The target is a cupin type-2 domain-containing protein from the FCB group.

Target sequence: MENELFHFENQNDWEVVGKGVKRQIAVHSPVMMLTKVKFEKGATGELHRHPQTQISYVKSGVFHYVIDDIMHVLHGGDSCIIPSNALHGCECIVAGELIDTFNPVREDFLIK

Starting binder: QKLPPGALSEAERKALLARVKRLLIKEKVVSENNEVDYERAAEFVDANGQQYSKKAQRVMAALLMLLILMRKRSNVFI

This is the structural model for those sequences.
Amino acid sequence: MENELFHFENQNDWEVVGKGVKRQIAVHSPVMMLTKVKFEKGATGELHRHPQTQISYVKSGVFHYVIDDIMHVLHGGDSCIIPSNALHGCECIVAGELIDTFNPVREDFLIK
Amino acid sequence: QKLPPGALSEAERKALLARVKRLLIKEKVVSENNEVDYERAAEFVDANGQQYSKKAQRVMAALLMLLILMRKRSNVFI
Repeated sequence: MENELFHFENQNDWEVVGKGVKRQIAVHSPVMMLTKVKFEKGATGELHRHPQTQISYVKSGVFHYVIDDIMHVLHGGDSCIIPSNALHGCECIVAGELIDTFNPVREDFLIK
Repeated sequence: QKLPPGALSEAERKALLARVKRLLIKEKVVSENNEVDYERAAEFVDANGQQYSKKAQRVMAALLMLLILMRKRSNVFI
């Protein structure tokens, strides 16, 4: 199917996943996934862990990002890698967007 | 009540706070006999952070962030 290979920015398939947080599931296969997550100022990604390795790339905005017991401030253009089962979470300081990838896929995002 | 995949249990949250206390003791921010007032951590960091080493400051910043995230139960799991 076309959306198995391509995802276009203007498809307007954002899902509200929490207060001040919207997500698009862009492209995925069993071994990797890319999502886009828009945050309003003050919105958070809750502390959790999962087996998938994750890269989070800051497309825009400013985020306080914690991985295990290490915190950094990330700006547009910055990124982090979250090893398998590492504790992590974030807070949006300036409204923006994260591009999040997972290896392997987050099946929990695909079950509705 | 069933937890979302990857969410921390209350026991895991308590263990995390205990680990942060041990890091603060290791960095000499608090002594082993002192209790950490996690609810007032932001005031402590604002008032006292600059008097500690850069490594201690990083541990204190992580503590503040973890406490903020534990209080703000967004149910958004990224």

All structures and changes in binding described here are computational predictions, not laboratory measurements.

## Trial 1: Leu16

L16K is computed to be favorable relative to the starting binder. In helix 1, Leu16 rests against target Leu87, whereas lysine only grazes that residue and target Asp69. The binder also shifts, bringing its Ala61 against target Asp69 and Ile70, so the benefit may come from the new pose. This variant becomes the reference, the design on which further changes are made and judged.

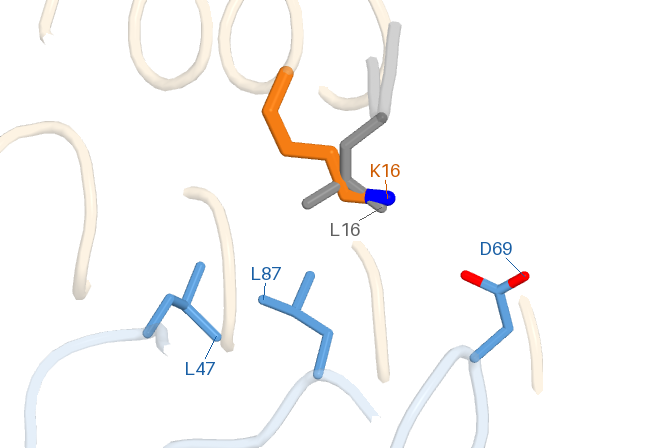
L16K near target Leu47, Asp69 and Leu87, with the old side chain gray, the new one orange and target residues blue. Dashes in these pictures mark polar contacts in a single prediction; the text goes by what most predictions agree on, which may be fewer bonds.

## Trial 2: Asn75 and Phe77

N75G+F77Y is predicted to be beneficial, and both changes are kept. In the binder's C-terminal loop, Tyr77 preserves the packing against target Glu46 and His48, and its backbone gains a hydrogen bond to target Arg23. Binder Ser74 and Ile78 also gain hydrogen bonds. Glycine, itself barely in contact, may help the loop settle, but the two effects cannot be separated.

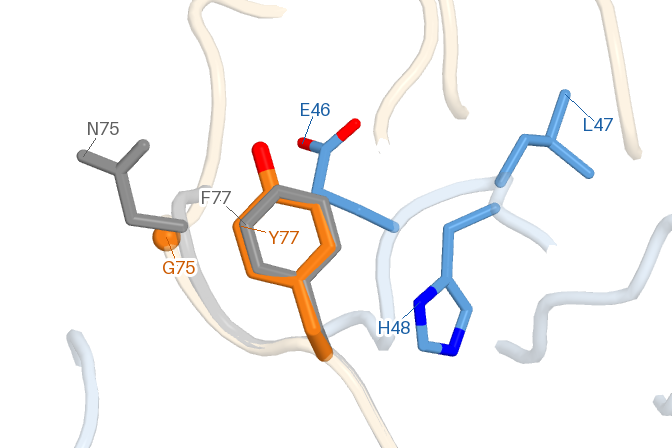
N75G+F77Y with target Glu46, Leu47 and His48.

## Trial 3: Val76

V76Y is computed to be strongly unfavorable. Valine fits against target Val17, Gly18, Val21 and Gly45. Tyrosine reaches farther, to target Arg23, Val37 and Phe109, but leaves both glycines, and binder Ile78 loses its packing on target Phe39. The larger ring probably disturbs the seating of the loop.

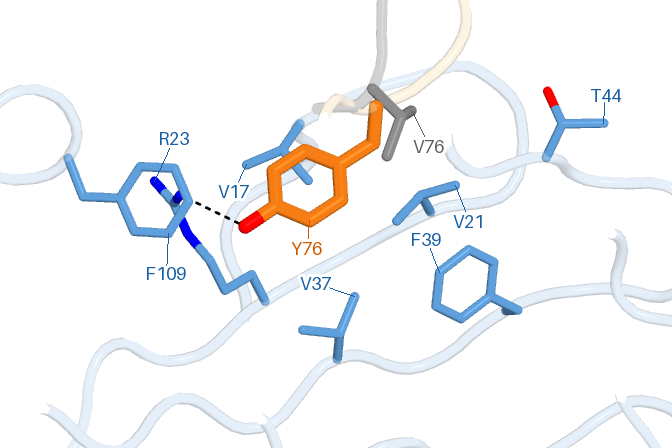
V76Y among target Val17, Val21, Arg23, Val37, Phe39 and Phe109.

## Trial 4: Ala61

The prediction for A61R is strongly deleterious. Alanine in helix 3 lies against target Asp69 and Ile70, while arginine merely brushes target Met71. The pose shifts, and binder Gln50 and Gln51 lose their hydrogen bonds to the target, suggesting that a long side chain has no room here.

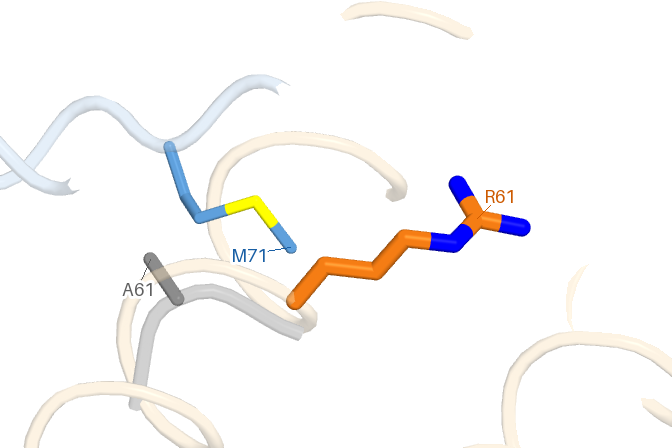
A61R beside target Met71, with the old binder superimposed on the new pose.

## Trial 5: Met65

M65Y is computed to be unfavorable. Tyrosine retains this helix 3 position's packing on target Leu47 and Val66, adds target Leu87 and hydrogen-bonds to target Asp69. Binder Gln50 loses its bond to target His72, but the contacts do not clearly explain the result.

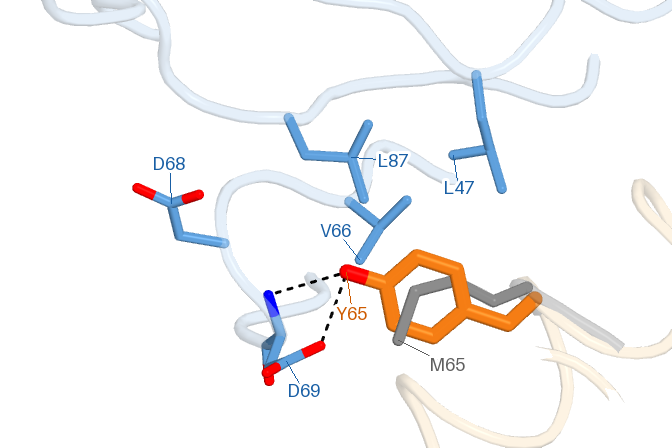
M65Y with target Leu47, Val66, Asp69 and Leu87.

## Trial 6: Ala61

A61V is predicted to be deleterious. Valine keeps alanine's contacts and adds target Met71, yet binder Gln51 loses its hydrogen bond to that residue's backbone, and binder Met65 leaves target Val66. Even a small branched side chain appears to prop helix 3 away from the surface.

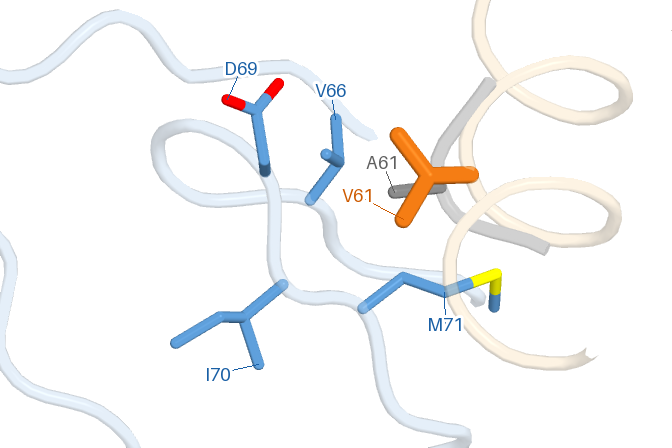
A61V with target Val66, Asp69, Ile70 and Met71.

## Trial 7: Gly6 and Tyr77

Together, G6D+Y77Q are computed to be strongly unfavorable. Asp6 gives up glycine's backbone hydrogen bond with target Arg49 and forms a salt bridge with target Arg106, but lies near the like charge of target Asp108. Gln77 keeps target His48 and loses target Glu46, which also parts from binder Arg13. Either change could be responsible.

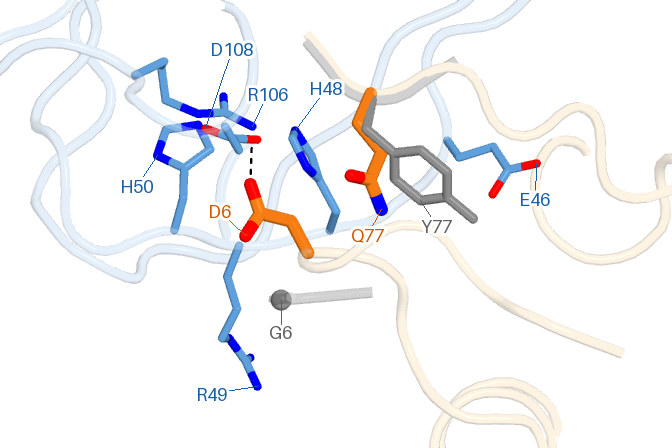
G6D+Y77Q with target Glu46, His48, Arg49, Arg106 and Asp108.

## Trial 8: Gln51

Q51P is predicted to be beneficial and enters the reference. This loop residue trades a hydrogen bond to the backbone of target Met71 for packing against the same residue. Binder Gln57 now pairs with that backbone and contacts target Ile70. Proline's rigidity may organize the approach to helix 3.

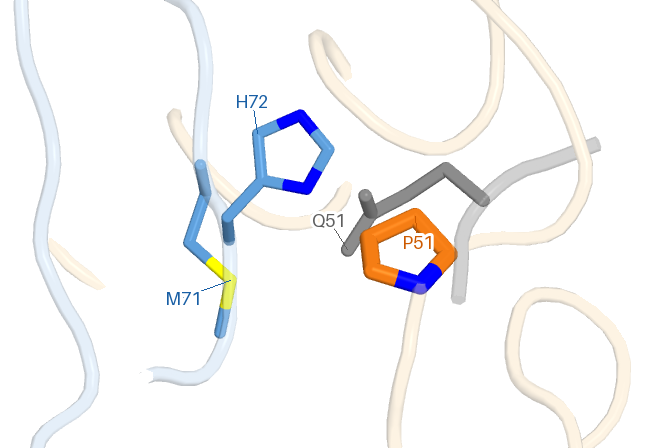
Q51P beside target Met71 and His72.

## Trial 9: Ile68

For I68Y, the computed effect is strongly unfavorable. Isoleucine in helix 3 contacts target Glu46 and Leu47; tyrosine keeps Leu47 and hydrogen-bonds to the backbones of target Cys90 and Glu91. Binder Leu64, Met65 and Val76 each lose some of their former packing, so accommodating the ring may compromise the surrounding fit.

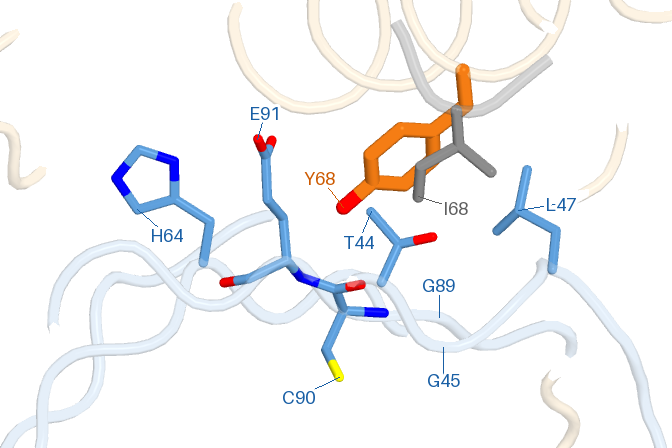
I68Y with target Thr44, Leu47, Gly89, Cys90 and Glu91.

## Trial 10: Arg13

R13Y is predicted to be strongly deleterious. Arginine forms a salt bridge from helix 1 to target Glu46, whereas tyrosine finds no lasting partner. A bridge appears between binder Glu12 and target Arg49, but apparently cannot replace the lost charge pair.

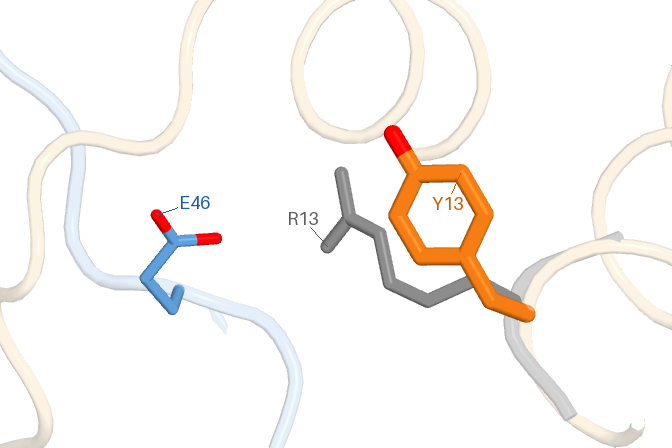
R13Y with target Glu46.

## Trial 11: Gln50 and Met60

The pair Q50I+M60F is computed to be unfavorable. Ile50 still touches target Val73 but has no amide to hydrogen-bond to its backbone. Phe60 lies on target Met71 as methionine does, while binder Pro51 loses that contact. The cost could reflect the missing bond, crowding by the ring, or both.

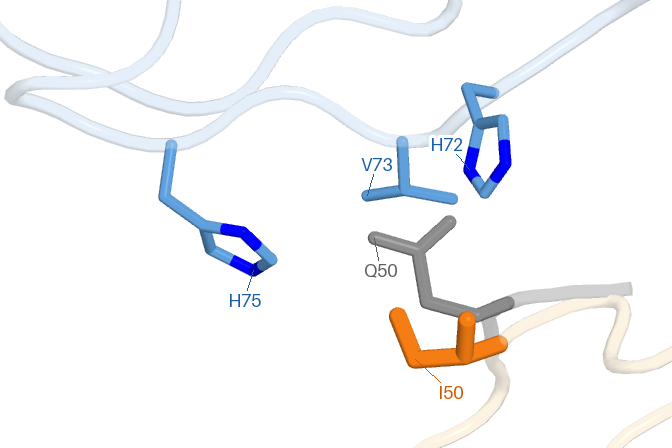
Q50I with target His72, Val73 and His75.

## Trial 12: Ala7 and Ile78

A7P+I78V is predicted to be strongly deleterious. Binder position 7 remains at the margin of the interface. At the C terminus, the shorter valine loses isoleucine's packing on target Val37 and Phe39 and its backbone hydrogen bond to target His50. Binder Arg13 also loses its salt bridge. An underfilled hydrophobic site is plausible, although proline may contribute.

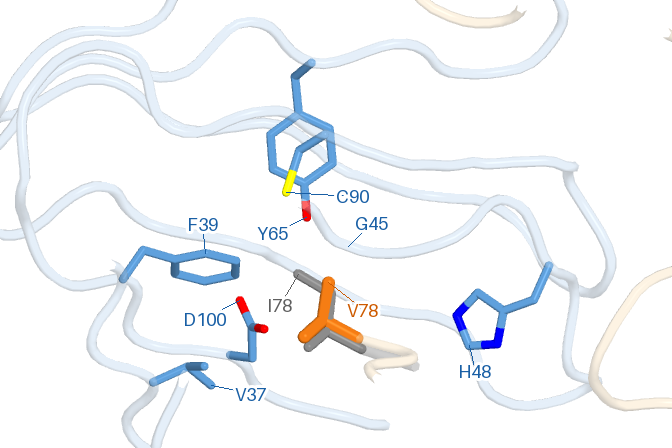
I78V with target Val37, Phe39 and His48.

## Trial 13: Ala7 and Ile78

A7M+I78H is likewise computed to be strongly unfavorable. Met7 makes no persistent contact, and His78 keeps neither the packing nor the backbone hydrogen bonds of isoleucine. The salt bridge from binder Arg13 again disappears. A polar ring may suit this site poorly, but neither change is tested alone.

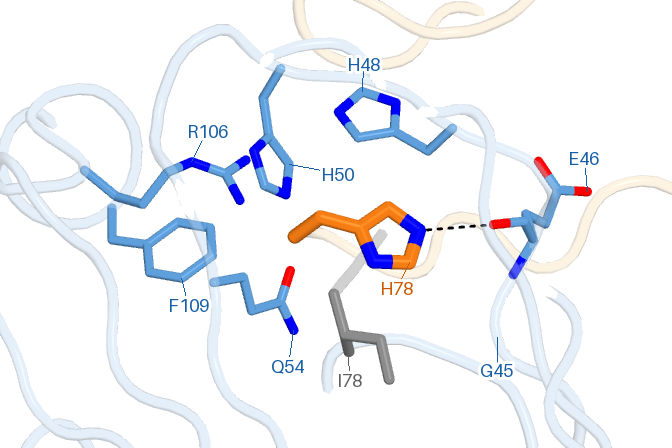
I78H with target Gly45, His48, His50 and Arg106.

## Trial 14: Ala61

A61G is computed to be favorable and is carried forward. Alanine presses on target Asp69, Ile70 and Met71; glycine only skims the surface, and binder Arg58 gains contact with target Ile70. Although glycine usually destabilizes helices, this result and those for valine and arginine suggest that close approach matters more here.

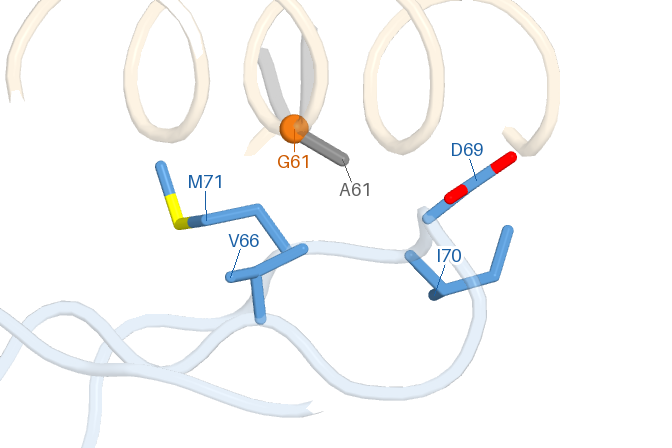
A61G with target Val66, Asp69, Ile70 and Met71.

## Trial 15: Lys16

The reversal K16L is predicted to be neutral, and lysine stays. In the current reference, Lys16 forms a salt bridge with target Asp69. Leucine returns to target Leu87 while binder Arg19 takes over the bridge, which may explain why the earlier advantage of lysine is no longer seen.

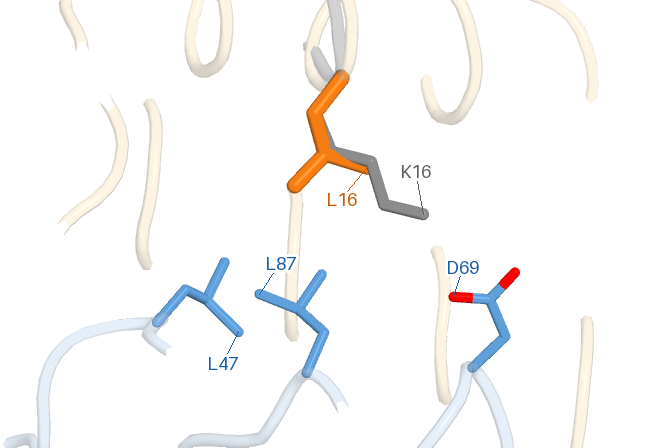
K16L with target Leu47, Asp69 and Leu87.

## Trial 16: Leu64

L64G has a strongly deleterious predicted effect. Leucine spans target His64, Tyr65 and Val66 along a strand, and glycine leaves only glancing contacts. Unlike binder position 61, this site in helix 3 seems to need hydrophobic bulk; another glycine may also weaken the helix.

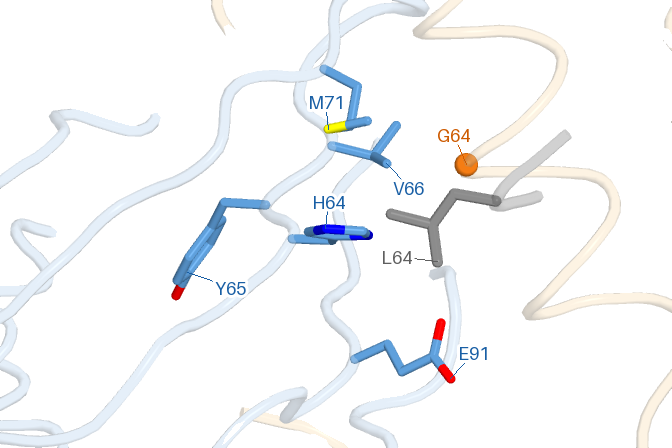
L64G with target His64, Tyr65, Val66 and Met71.

## Trial 17: Gln57

Q57E is computed to make little difference and is not adopted. Glutamate preserves the packing on target Ile70 and His72 and the backbone pairing with target Met71, as its similar shape would suggest. It adds a hydrogen bond to His72, perhaps offset by binder Arg58 leaving Ile70.

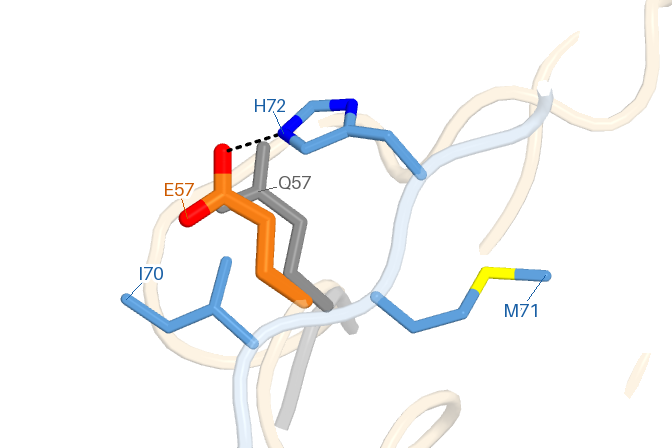
Q57E with target Ile70, Met71 and His72.

## Trial 18: Leu8

L8A is computed to be unfavorable. Leucine reaches from the binder's N-terminal loop to target Leu87, whereas alanine only brushes target Leu47. The lost hydrophobic contact is the likely cause.

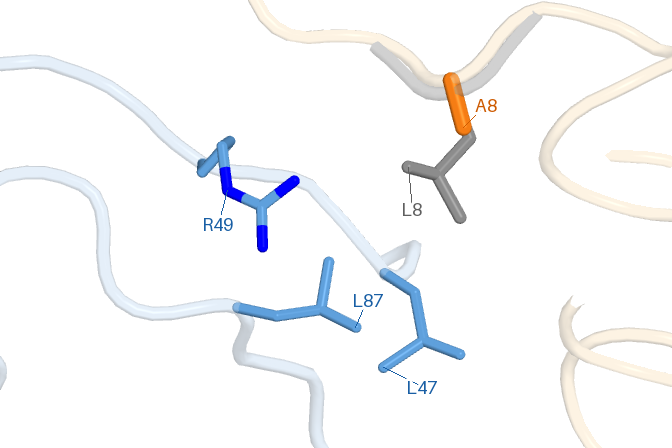
L8A with target Leu47, Arg49 and Leu87.

## Trial 19: Lys72

The prediction for K72P is neutral, leaving the reference unchanged. Neither residue holds a steady contact with the target, and the loop apparently tolerates proline's restricted backbone.

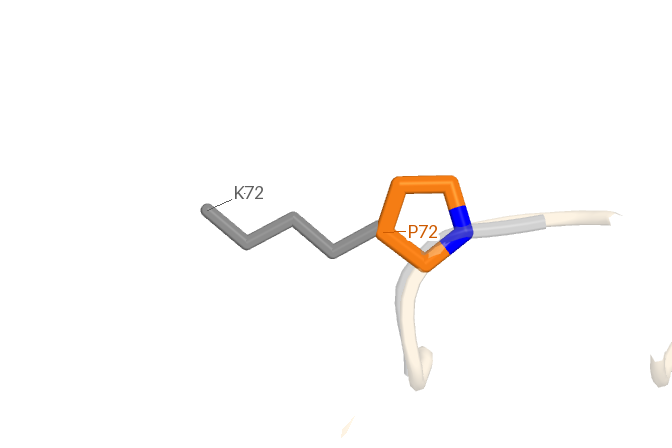
K72P, with no target residue close enough to be shown.

## What the predictions favor

The best design overall carries L16K+Q51P+A61G+N75G+F77Y. It is computed to be far more favorable than the starting binder, and its interface is predicted with confidence.

Final binder: QKLPPGALSEAERKAKLARVKRLLIKEKVVSENNEVDYERAAEFVDANGQPYSKKAQRVMGALLMLLILMRKRSGVYI

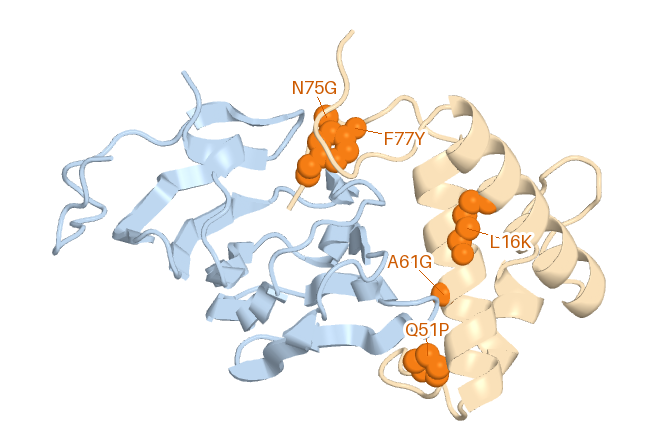
The final complex, with the target pale blue, the binder pale orange and side chains that differ from the start as orange spheres.

The predictions favor a helix 3 that lies close against the target's strands. Glycine does best among the residues tried at binder position 61, while binder Leu64, Met65 and Ile68 supply nonaromatic hydrophobic packing around target Val66 and Leu47. Binder Pro51 is preferred to glutamine, and position 57 pairs with the backbone of target Met71 as either glutamine or glutamate.

In the binder's C-terminal loop, the favored pattern is Gly75, a compact Val76, an aromatic Tyr77 against target Glu46 and His48, and Ile78 against target Phe39, although only position 76 is tested alone. Near the N terminus, the predictions favor binder Leu8 on target Leu87 and a positive Arg13 opposite target Glu46. Binder positions 16 and 72 are more tolerant.

The changes to avoid are added bulk at binder position 61, truncation of Leu8 or Leu64, loss of the Arg13 salt bridge, and tyrosine at 65, 68 or 76, where new hydrogen bonds come with weaker predicted binding.